Researcher: The surface this minibinder covers is mostly helical, with hydrophobic side chains bordered by loops carrying acidic residues. It belongs to a winged helix DNA-binding domain protein from Pseudomonadota.

The target sequence is: MNETNALGLPRGPLNLMTEIVRQRERQLTALLAPLGLGLHEWRALRIIHAFDGDVPMSLLIEHSQTDRTALGRTIERLVQRGWASRLPDPEDGRAVLVRRSRAAQAVFEQALERVARLDEALLASLEAGEDGTLAVALGKLLRALDGRS

The starting binder is: MEKFKEIADRLVLRLFPSKKDRRMARFFAHVYVADFFDFGGRYKGGELTEKTILDFLKRLKEKRSR

Here is the predicted structure of the unmutated complex.
């Protein structure tokens, strides 16, 4: 009865979303560990690999909505592993770009495959069309929180 | 995924006049596009079209004009 709380009442969708995120994060952490990746390192690598180019550190901070110090430690760990480097931004001499390494490509692809298998298994529990309906509903909730919808 | 990133790049050139703004817009647009894809670049659902990319970029431009 995953749809009910400890009192036997139906779980509301907002509480279900929180629990889904929590449980998925635990599974992600476990499946990334053999690759030497923490969850924060994976999320940073995913953003860095999404952009076709070197990523300005300021934009990475802005997108991640993560504390600057915590993100800095994550990038430092990637650099120490040889998976990223920092270089001066030629368009702003006081700014830093993050460049992924060629070695990061292999670890990124392995991590992506493991994450995708988890996500594919989760989405397989849905019936046809439910993923689209869910995405629309979640989008409405995000816009309501943002005050711009 | 590469097709939609190419669309995004063209729209960025039209909507953002400065080089620095274009790099910022390309970054957010590429991350937005990537959110619709799975491992191996497999499309995993949601509405991703030239129009949704355009709307995303217009919203981004509006936020930055403050």
């Amino acid at each position: 009865m995953n749809e009910t709380n400890a009192l036997g009442l139906p779980r509301g969708p907002l509480n279900l979303m929180t629990e889904i995120v929590r449980q998925r994060e635990r599974q992600l952490t476990a499946l990334l560990a053999p690759l030497g990746l923490g969850l924060h390192e994976w999320r940073a690598l995913r953003i860095i690999h999404a952009f076709d180019g070197d990523v300005p550190m300021s934009l990475l901070i802005e997108h991640s909505q993560t504390d600057r110090t915590a993100l800095g430690r994550t990038i430092e760990r990637l650099v120490q592993r040889g998976w990223a480097s920092r270089l001066p931004d030629p368009e702003d001499g006081r700014a830093v770009l993050v460049r992924r390494s060629r070695a990061a490509q292999a670890v990124f692809e392995q991590a992506l495959e493991r994450v995708a298998r988890l996500d594919e298994a989760l989405l397989a529990s849905l019936e046809a069309g439910e993923d689209g309906t869910l995405a629309v509903a979640l989008g409405k909730l995000l816009r309501a929180l943002d005050g711009r919808s | 995924m590469e097709k939609f990133k190419e669309i995004a790049d063209r729209l960025v050139l039209r909507l953002f006049p400065s080089k620095k703004d274009r790099r910022m817009a390309r970054f957010f647009a590429h991350v937005y596009v990537a959110d619709f894809f799975d491992f191996g670049g497999r499309y995993k659902g949601g509405e991703l079209t030239e129009k949704t990319i355009l709307d995303f970029l217009k919203r981004l431009k509006e936020k930055r004009s403050r």

How do they meet?

Modeller: All structures and binding effects here are computed, not measured. The binder's second helix makes most of the contacts, with F27 lying among target residues I47, F51, V55, L59 and H63. In what follows, substituted residues are the binder's and the partners they touch are the target's. Each design is built on the running best, initially the starting binder, and compared with it.

Researcher: What does K5W/R59D/K63Q do?

Modeller: K5 forms a salt bridge with D52 and a hydrogen bond to the A50 backbone. Binder R59 grazes D146, and K63 has no stable partner. Predicted affinity decreases. W5 rests against A50, F51 and D52, Q63 meets R148, and D59 is free. The added packing may not repay the loss of lysine's polar bonds.

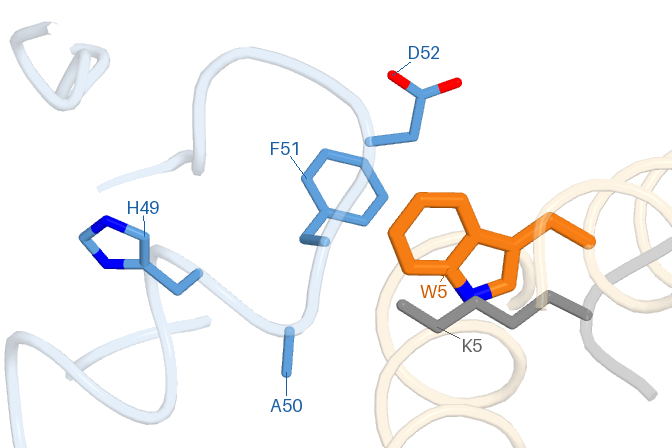
K5W beside target H49, A50, F51 and D52, with the old side chain gray, the new one orange and target residues blue. The close-ups each come from a single predicted structure, whose polar contacts are dashed; the description keeps to bonds found in a majority of the models.

Researcher: And R26Y/F27W/H30D?

Modeller: R26 and H30 both lie against F51 and hydrogen-bond to the D52 backbone, while F27 occupies its hydrophobic patch. This design is expected to be a much weaker binder, and it cannot be placed reliably. Tryptophan may be too bulky, and aspartate may repel D52, but the effects cannot be separated.

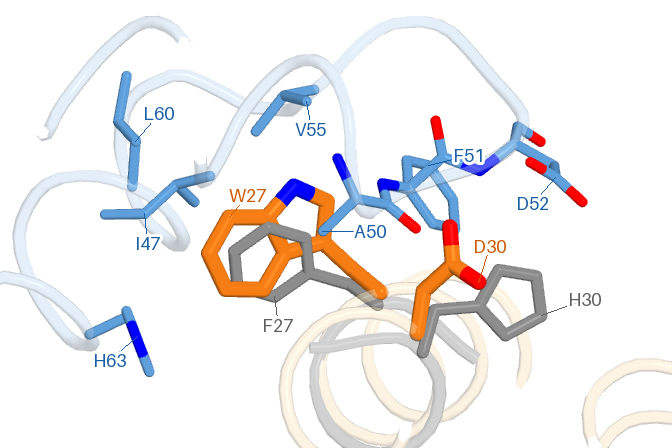
F27W and H30D laid onto the earlier pose, near target I47, F51, D52 and H63.

Researcher: How about R23T/F27M/F37L?

Modeller: R23 touches P56 and pairs with D89, F27 sits in its patch, and F37 has no lasting contact. Predicted affinity decreases sharply, leaving no dependable pose. Losing an aromatic anchor along with a salt bridge is a plausible cause.

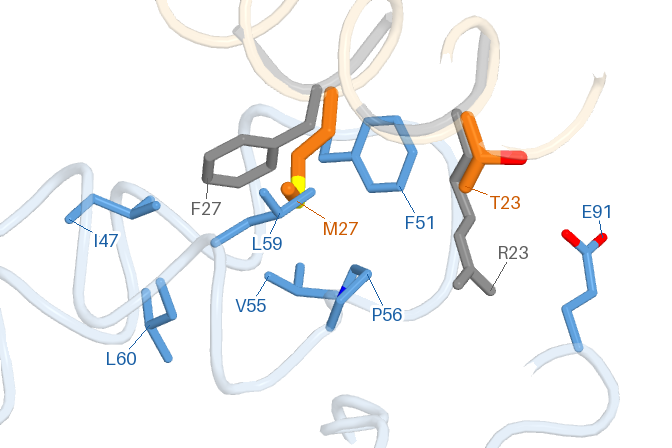
F27M and R23T laid onto the earlier pose, near target F51, V55, P56 and L59.

Researcher: What happens with K19R/R64Y?

Modeller: K19 forms a salt bridge with E91, and R64 with E62. The pair is computed to be unfavorable. R19 preserves its bridge, whereas Y64 touches and hydrogen-bonds to E62, which may prefer a charged partner. Binder R59 also comes near the like-charged target R143.

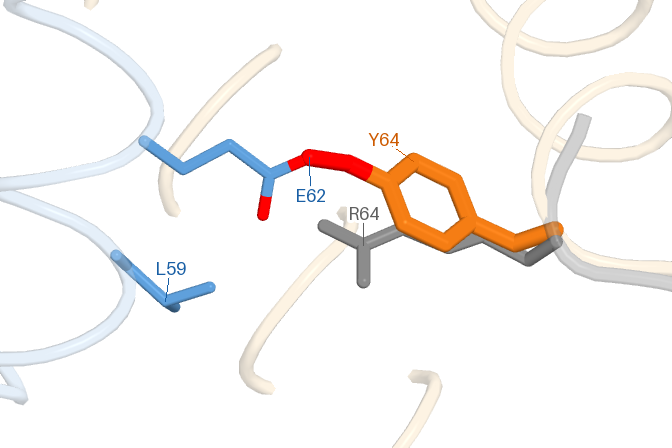
R64Y with target L59 and E62.

Researcher: What about F27H/D35N?

Modeller: F27 contacts the hydrophobic patch, and D35 only brushes R46. Predicted affinity decreases greatly, and the binder's placement is uncertain. Histidine is probably too polar here. Tryptophan, methionine and histidine at position 27 all accompany large losses, suggesting a close fit for phenylalanine, though none is tried alone.

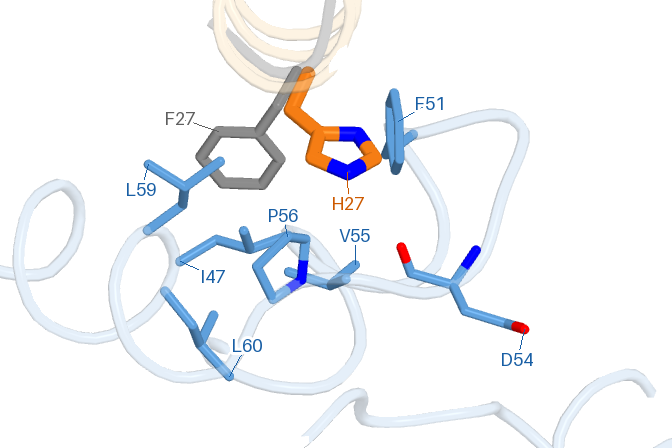
F27H laid onto the earlier pose, among target I47, F51, V55 and L59.

Researcher: How does E2N/R42E fare?

Modeller: E2 sits near the similarly negative D52, and R42 pairs with E120. The design is expected to be a stronger binder and becomes the running best. Neither new residue holds a contact. Relief of the repulsion at D52 may outweigh the lost salt bridge.

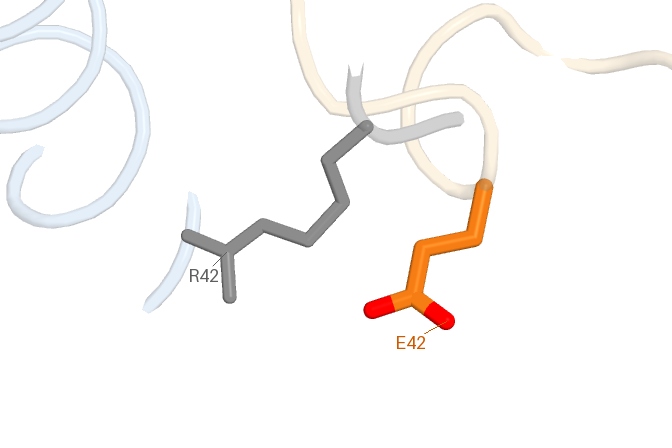
R42E with the old binder laid onto the new pose and no target residue close enough to draw.

Researcher: What comes of F28Y/G41P/E47P?

Modeller: F28 lies against L59, E62 and H63, while binder loop residues G41 and E47 have no regular partners. This combination is computed to be unfavorable. Y28 keeps H63 and hydrogen-bonds to E62 but leaves L59, and binder V31 loses H63. The hydroxyl may shift the ring, or the prolines, which make no contact, may strain the loop.

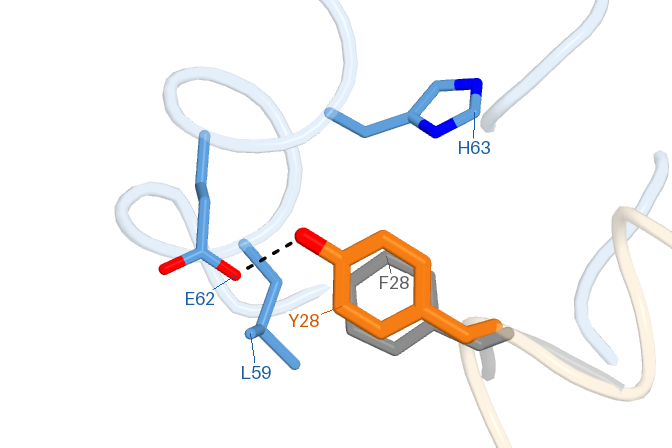
F28Y beside target L59, E62 and H63.

Researcher: And H30Y/Y43S?

Modeller: H30 touches F51 and D52 and bonds to the D52 backbone, while Y43 has no stable contact. Predicted affinity decreases steeply. Y30 retains the packing without the hydrogen bond, and S43 is unengaged. Binder R26 also loses its bond to D52, and A34 its contact with A50, so the larger ring may disturb the fit along this target loop.

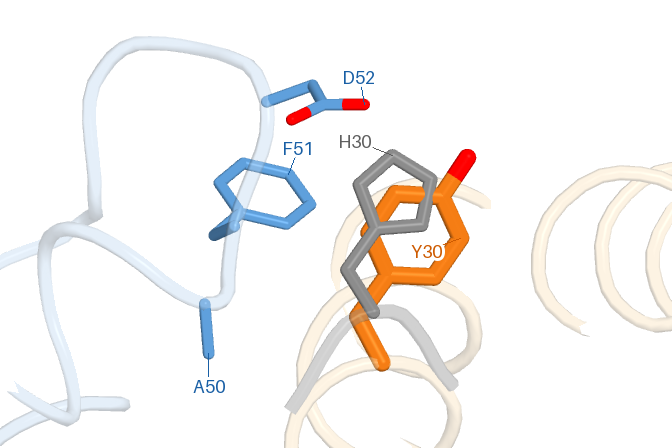
H30Y beside target A50, F51 and D52.

Researcher: What does D38W/E42R do?

Modeller: D38 forms a salt bridge with R46, and E42 has no partner. Predicted affinity increases, making this the running best. W38 spreads across R46, H49, A50, F108 and L112, and binder F39 trades D119 for L112. The restored R42 makes no lasting contact, so tryptophan's burial of a largely nonpolar surface is the likelier explanation, although it is not isolated.

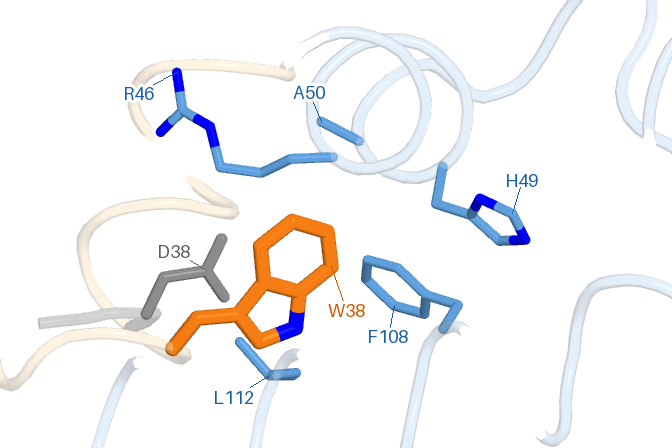
D38W among target R46, H49, A50, F108 and L112.

Researcher: How about K5L/R23E/M24R?

Modeller: K5 holds A50 and D52, R23 meets P56 and D89, and M24 touches L59. The result is expected to be a weaker binder. R24 keeps L59 and adds a salt bridge to E62, but L5 disengages and E23 only skims L59. Binder R26 and H30 lose their bonds to the D52 backbone. Removing positive charges near these acidic loops probably costs more than the new bridge returns.

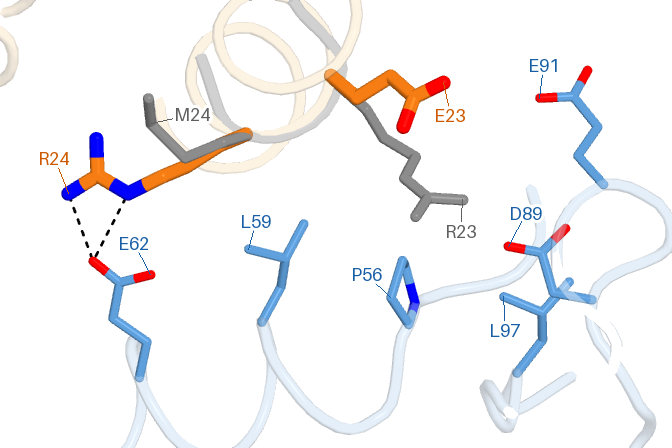
R23E and M24R with target P56, L59, E62, D89 and E91.

Researcher: And R23M/M24R/Y43K?

Modeller: R23 and M24 start with those same contacts, and Y43 now rests on L123. Predicted affinity is essentially unchanged, so the running best stays. M23 lies against F51 and P56, R24 again bridges to E62, and K43 is free. Binder R64 loses its own bridge to E62, so gains and losses may simply cancel.

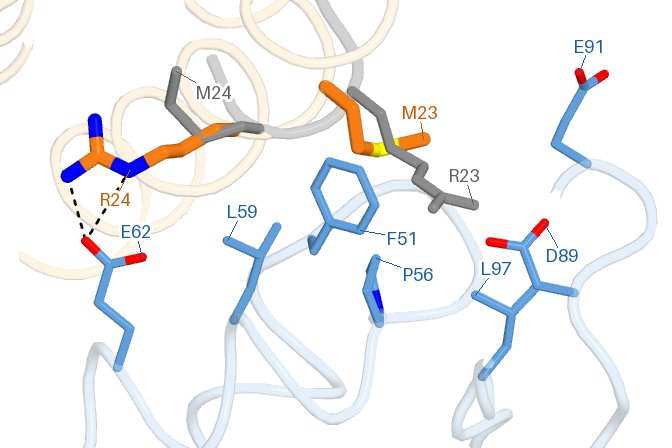
R23M and M24R with target F51, P56, L59, E62 and D89.

Researcher: What happens with N2K/G41P/K44F?

Modeller: None of the three old residues touches the target consistently. The set is computed to be favorable and is carried forward as the running best. The new residues make no stable contacts either, but binder R42 now lies against L123 and hydrogen-bonds to the backbones of L123 and L126. A reshaped loop may position that arginine, and K2 may feel a distant attraction to D52.

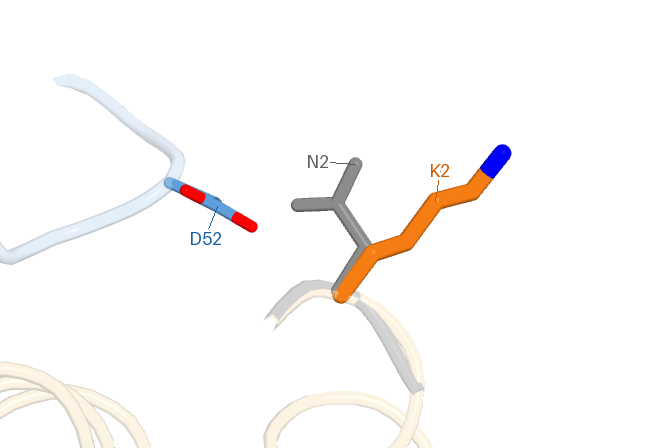
N2K with target D52.

Researcher: How does K5L/H30V compare?

Modeller: K5 bonds to A50 and D52, and H30 to the D52 backbone beside F51. This is expected to be a far weaker binder. L5 loses contact, and V30 touches A50 and F51 with no hydrogen bond. Packing by binder K19, R23 and R26 also falls away. As with tyrosine at position 30, nonpolar contact seems a poor replacement for a directed bond.

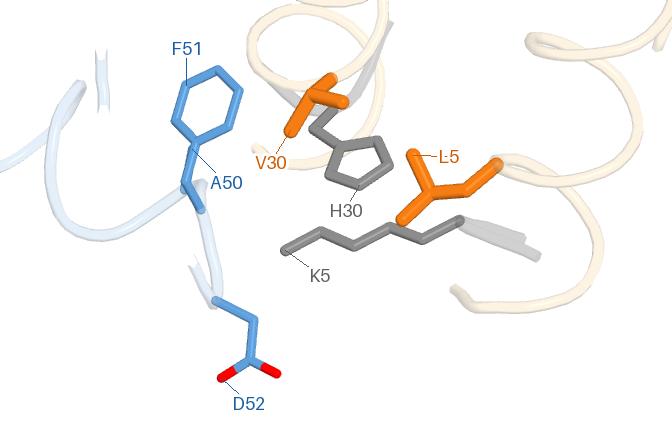
H30V and K5L near target A50, F51 and D52.

Researcher: What about F28A/R42A?

Modeller: F28 now touches E62 and H63, and R42 has a salt bridge to D131 besides its hold on L123 and L126. The pair is computed to be strongly unfavorable. A28 no longer reaches the target, A42 merely touches L123, and binder Y43 loses a hydrogen bond to R46. Shortening both side chains probably loosens two separate parts of the interface.

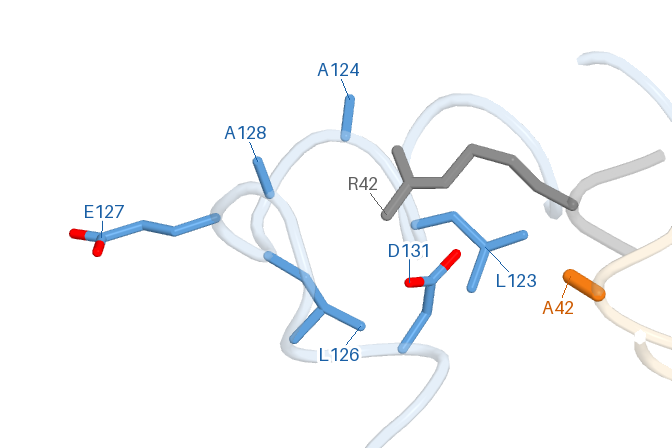
R42A near target L123, L126 and D131.

Researcher: And F28M/R42K, at the same positions?

Modeller: Again F28 starts against E62 and H63, and R42 against L123, L126 and D131. Predicted affinity decreases. M28 only grazes E62 and H63, K42 does the same with L123 and D131, and Y43 loses its bond to R46. Lysine keeps the charge but lacks arginine's broad array of hydrogen-bond donors, which may be what this site needs.

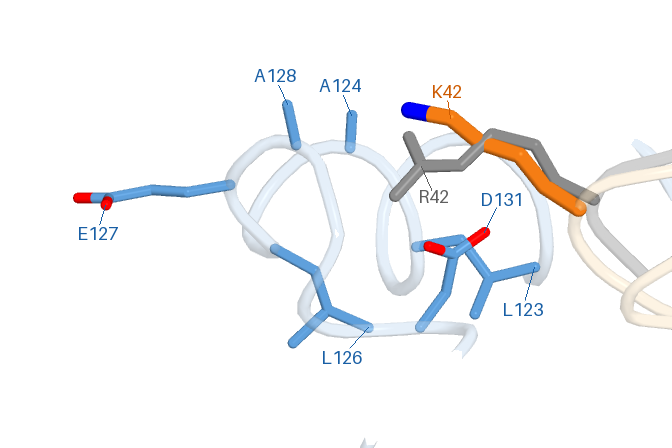
R42K near target L123, L126 and D131.

Researcher: What does R23M/F28I/D35K do?

Modeller: R23 touches P56 and pairs with D89 and E91, F28 meets E62 and H63, and D35 now pairs with R46. The design is expected to be a weaker binder. M23 settles against F51 and P56, while I28 and K35 hold no contacts. Since M23 appears in an earlier neutral design, suspicion falls more on the missing ring and on placing a positive charge near target R46.

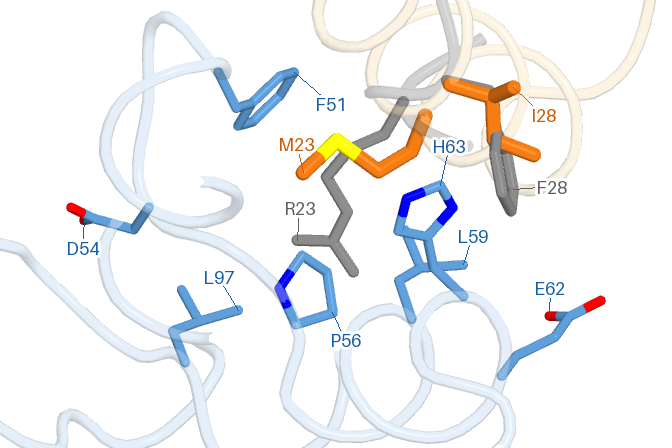
R23M and F28I with target F51, P56, E62 and H63.

Researcher: How does K5H/F28S/R66K fare?

Modeller: K5 engages A50 and D52, F28 covers E62 and H63, and R66 is free. There is a large decrease in predicted affinity. H5 scarcely reaches its partners, S28 hydrogen-bonds to H63, and K66 remains free. Binder V31 loses H63, and R42 its bond to L126. Serine's new bond probably cannot replace both aromatic packing and lysine's salt bridge.

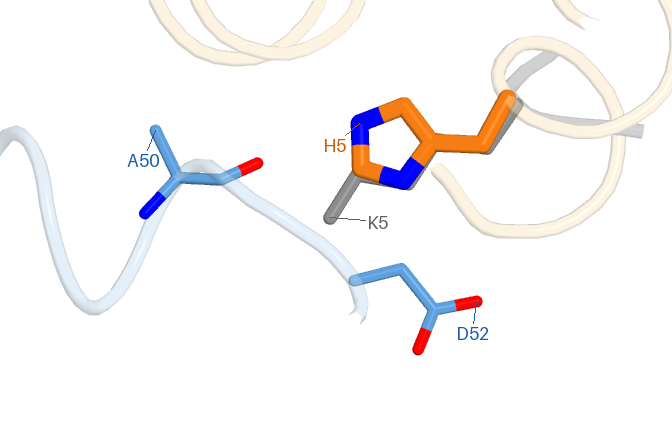
K5H beside target A50 and D52.

Researcher: What about K19H/M24L/V31F?

Modeller: K19 pairs with E91, M24 touches L59, and V31 sits against A50 and H63. These substitutions are computed to be unfavorable. H19 replaces the salt bridge with a hydrogen bond, L24 keeps L59, and F31 adds R46 and I47 to valine's contacts. The lost charge may matter, or the ring may crowd a space better suited to valine.

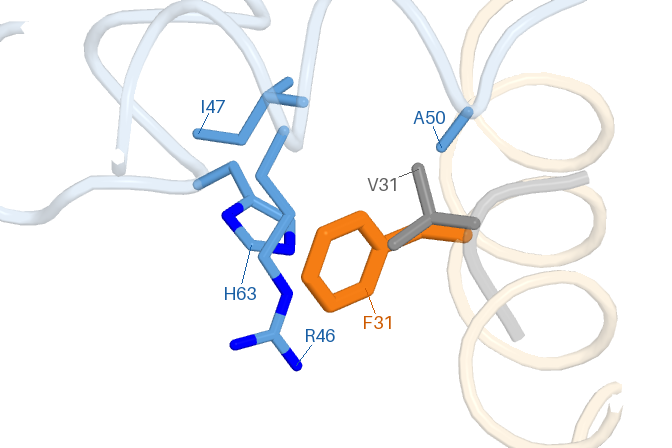
V31F among target R46, I47, A50 and H63.

Researcher: And R26N/R42S?

Modeller: R26 lies along F51 and bonds to the D52 backbone, while R42 holds L123, L126 and D131. Predicted affinity decreases greatly. N26 hardly meets F51, S42 has no stable contact, and binder Y43 loses R46 and D119. Both replacements are polar but probably too short to reach the backbone groups that arginine finds.

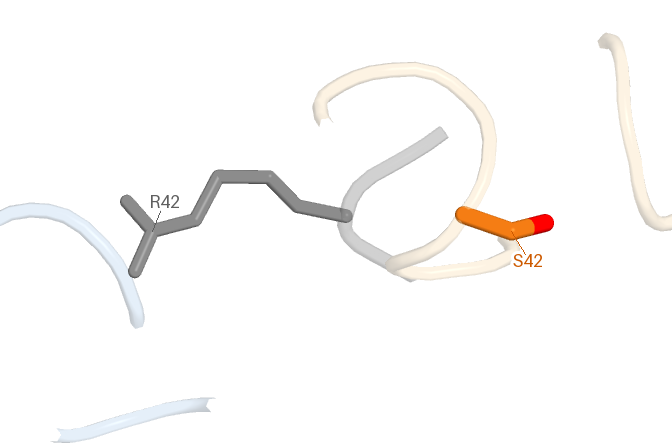
R42S with the old binder laid onto the new pose and no target residue within drawing range.

Researcher: Which design is best overall?

Modeller: It is the one produced by N2K/G41P/K44F, which differs from the start by E2K/D38W/G41P/K44F. It is expected to be a much stronger binder than the starting design, and its interface is predicted with confidence.

Its sequence is: MKKFKEIADRLVLRLFPSKKDRRMARFFAHVYVADFFWFGPRYFGGELTEKTILDFLKRLKEKRSR

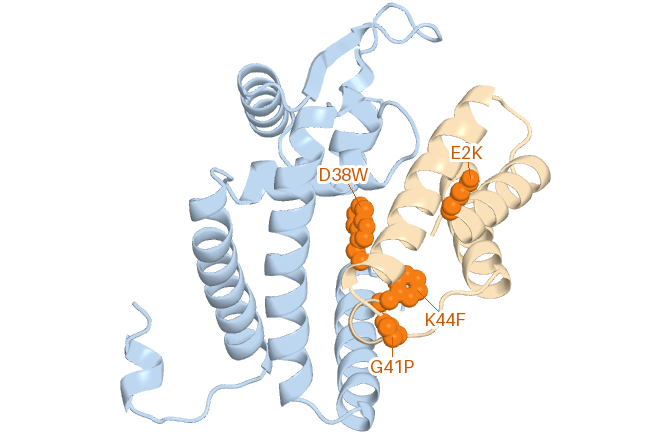
The whole final complex, with the target pale blue, the binder pale orange and side chains that differ from the start as orange spheres.

Researcher: What does this target want from a binder?

Modeller: The predictions favor a helix with an aromatic face. F27 fills the patch around target I47, F51 and V55, F28 covers E62 and H63, and W38 and F39 extend the packing toward R46 and L112. Compact V31 fits between them.

Around that face, they favor polar side chains with the right reach. K5, R26 and H30 bond to the target's A50 to D52 stretch, and R42 reaches D131 and the backbones of L123 and L126, perhaps helped by the loop containing P41 and F44. Positive K19, R23 and R64 complement target E91, D89 and E62, while negative D35 matches R46. Binder positions 23 and 24 show some latitude, accepting methionine and arginine together.

Because the substitutions come in groups, these individual preferences remain inferences. With that limit, the predictions favor avoiding acidic side chains near the target's acidic loops, replacements for F27 or F28, and swaps that give up the backbone hydrogen bonds made by binder positions 5, 26, 30 and 42, even when they offer extra packing.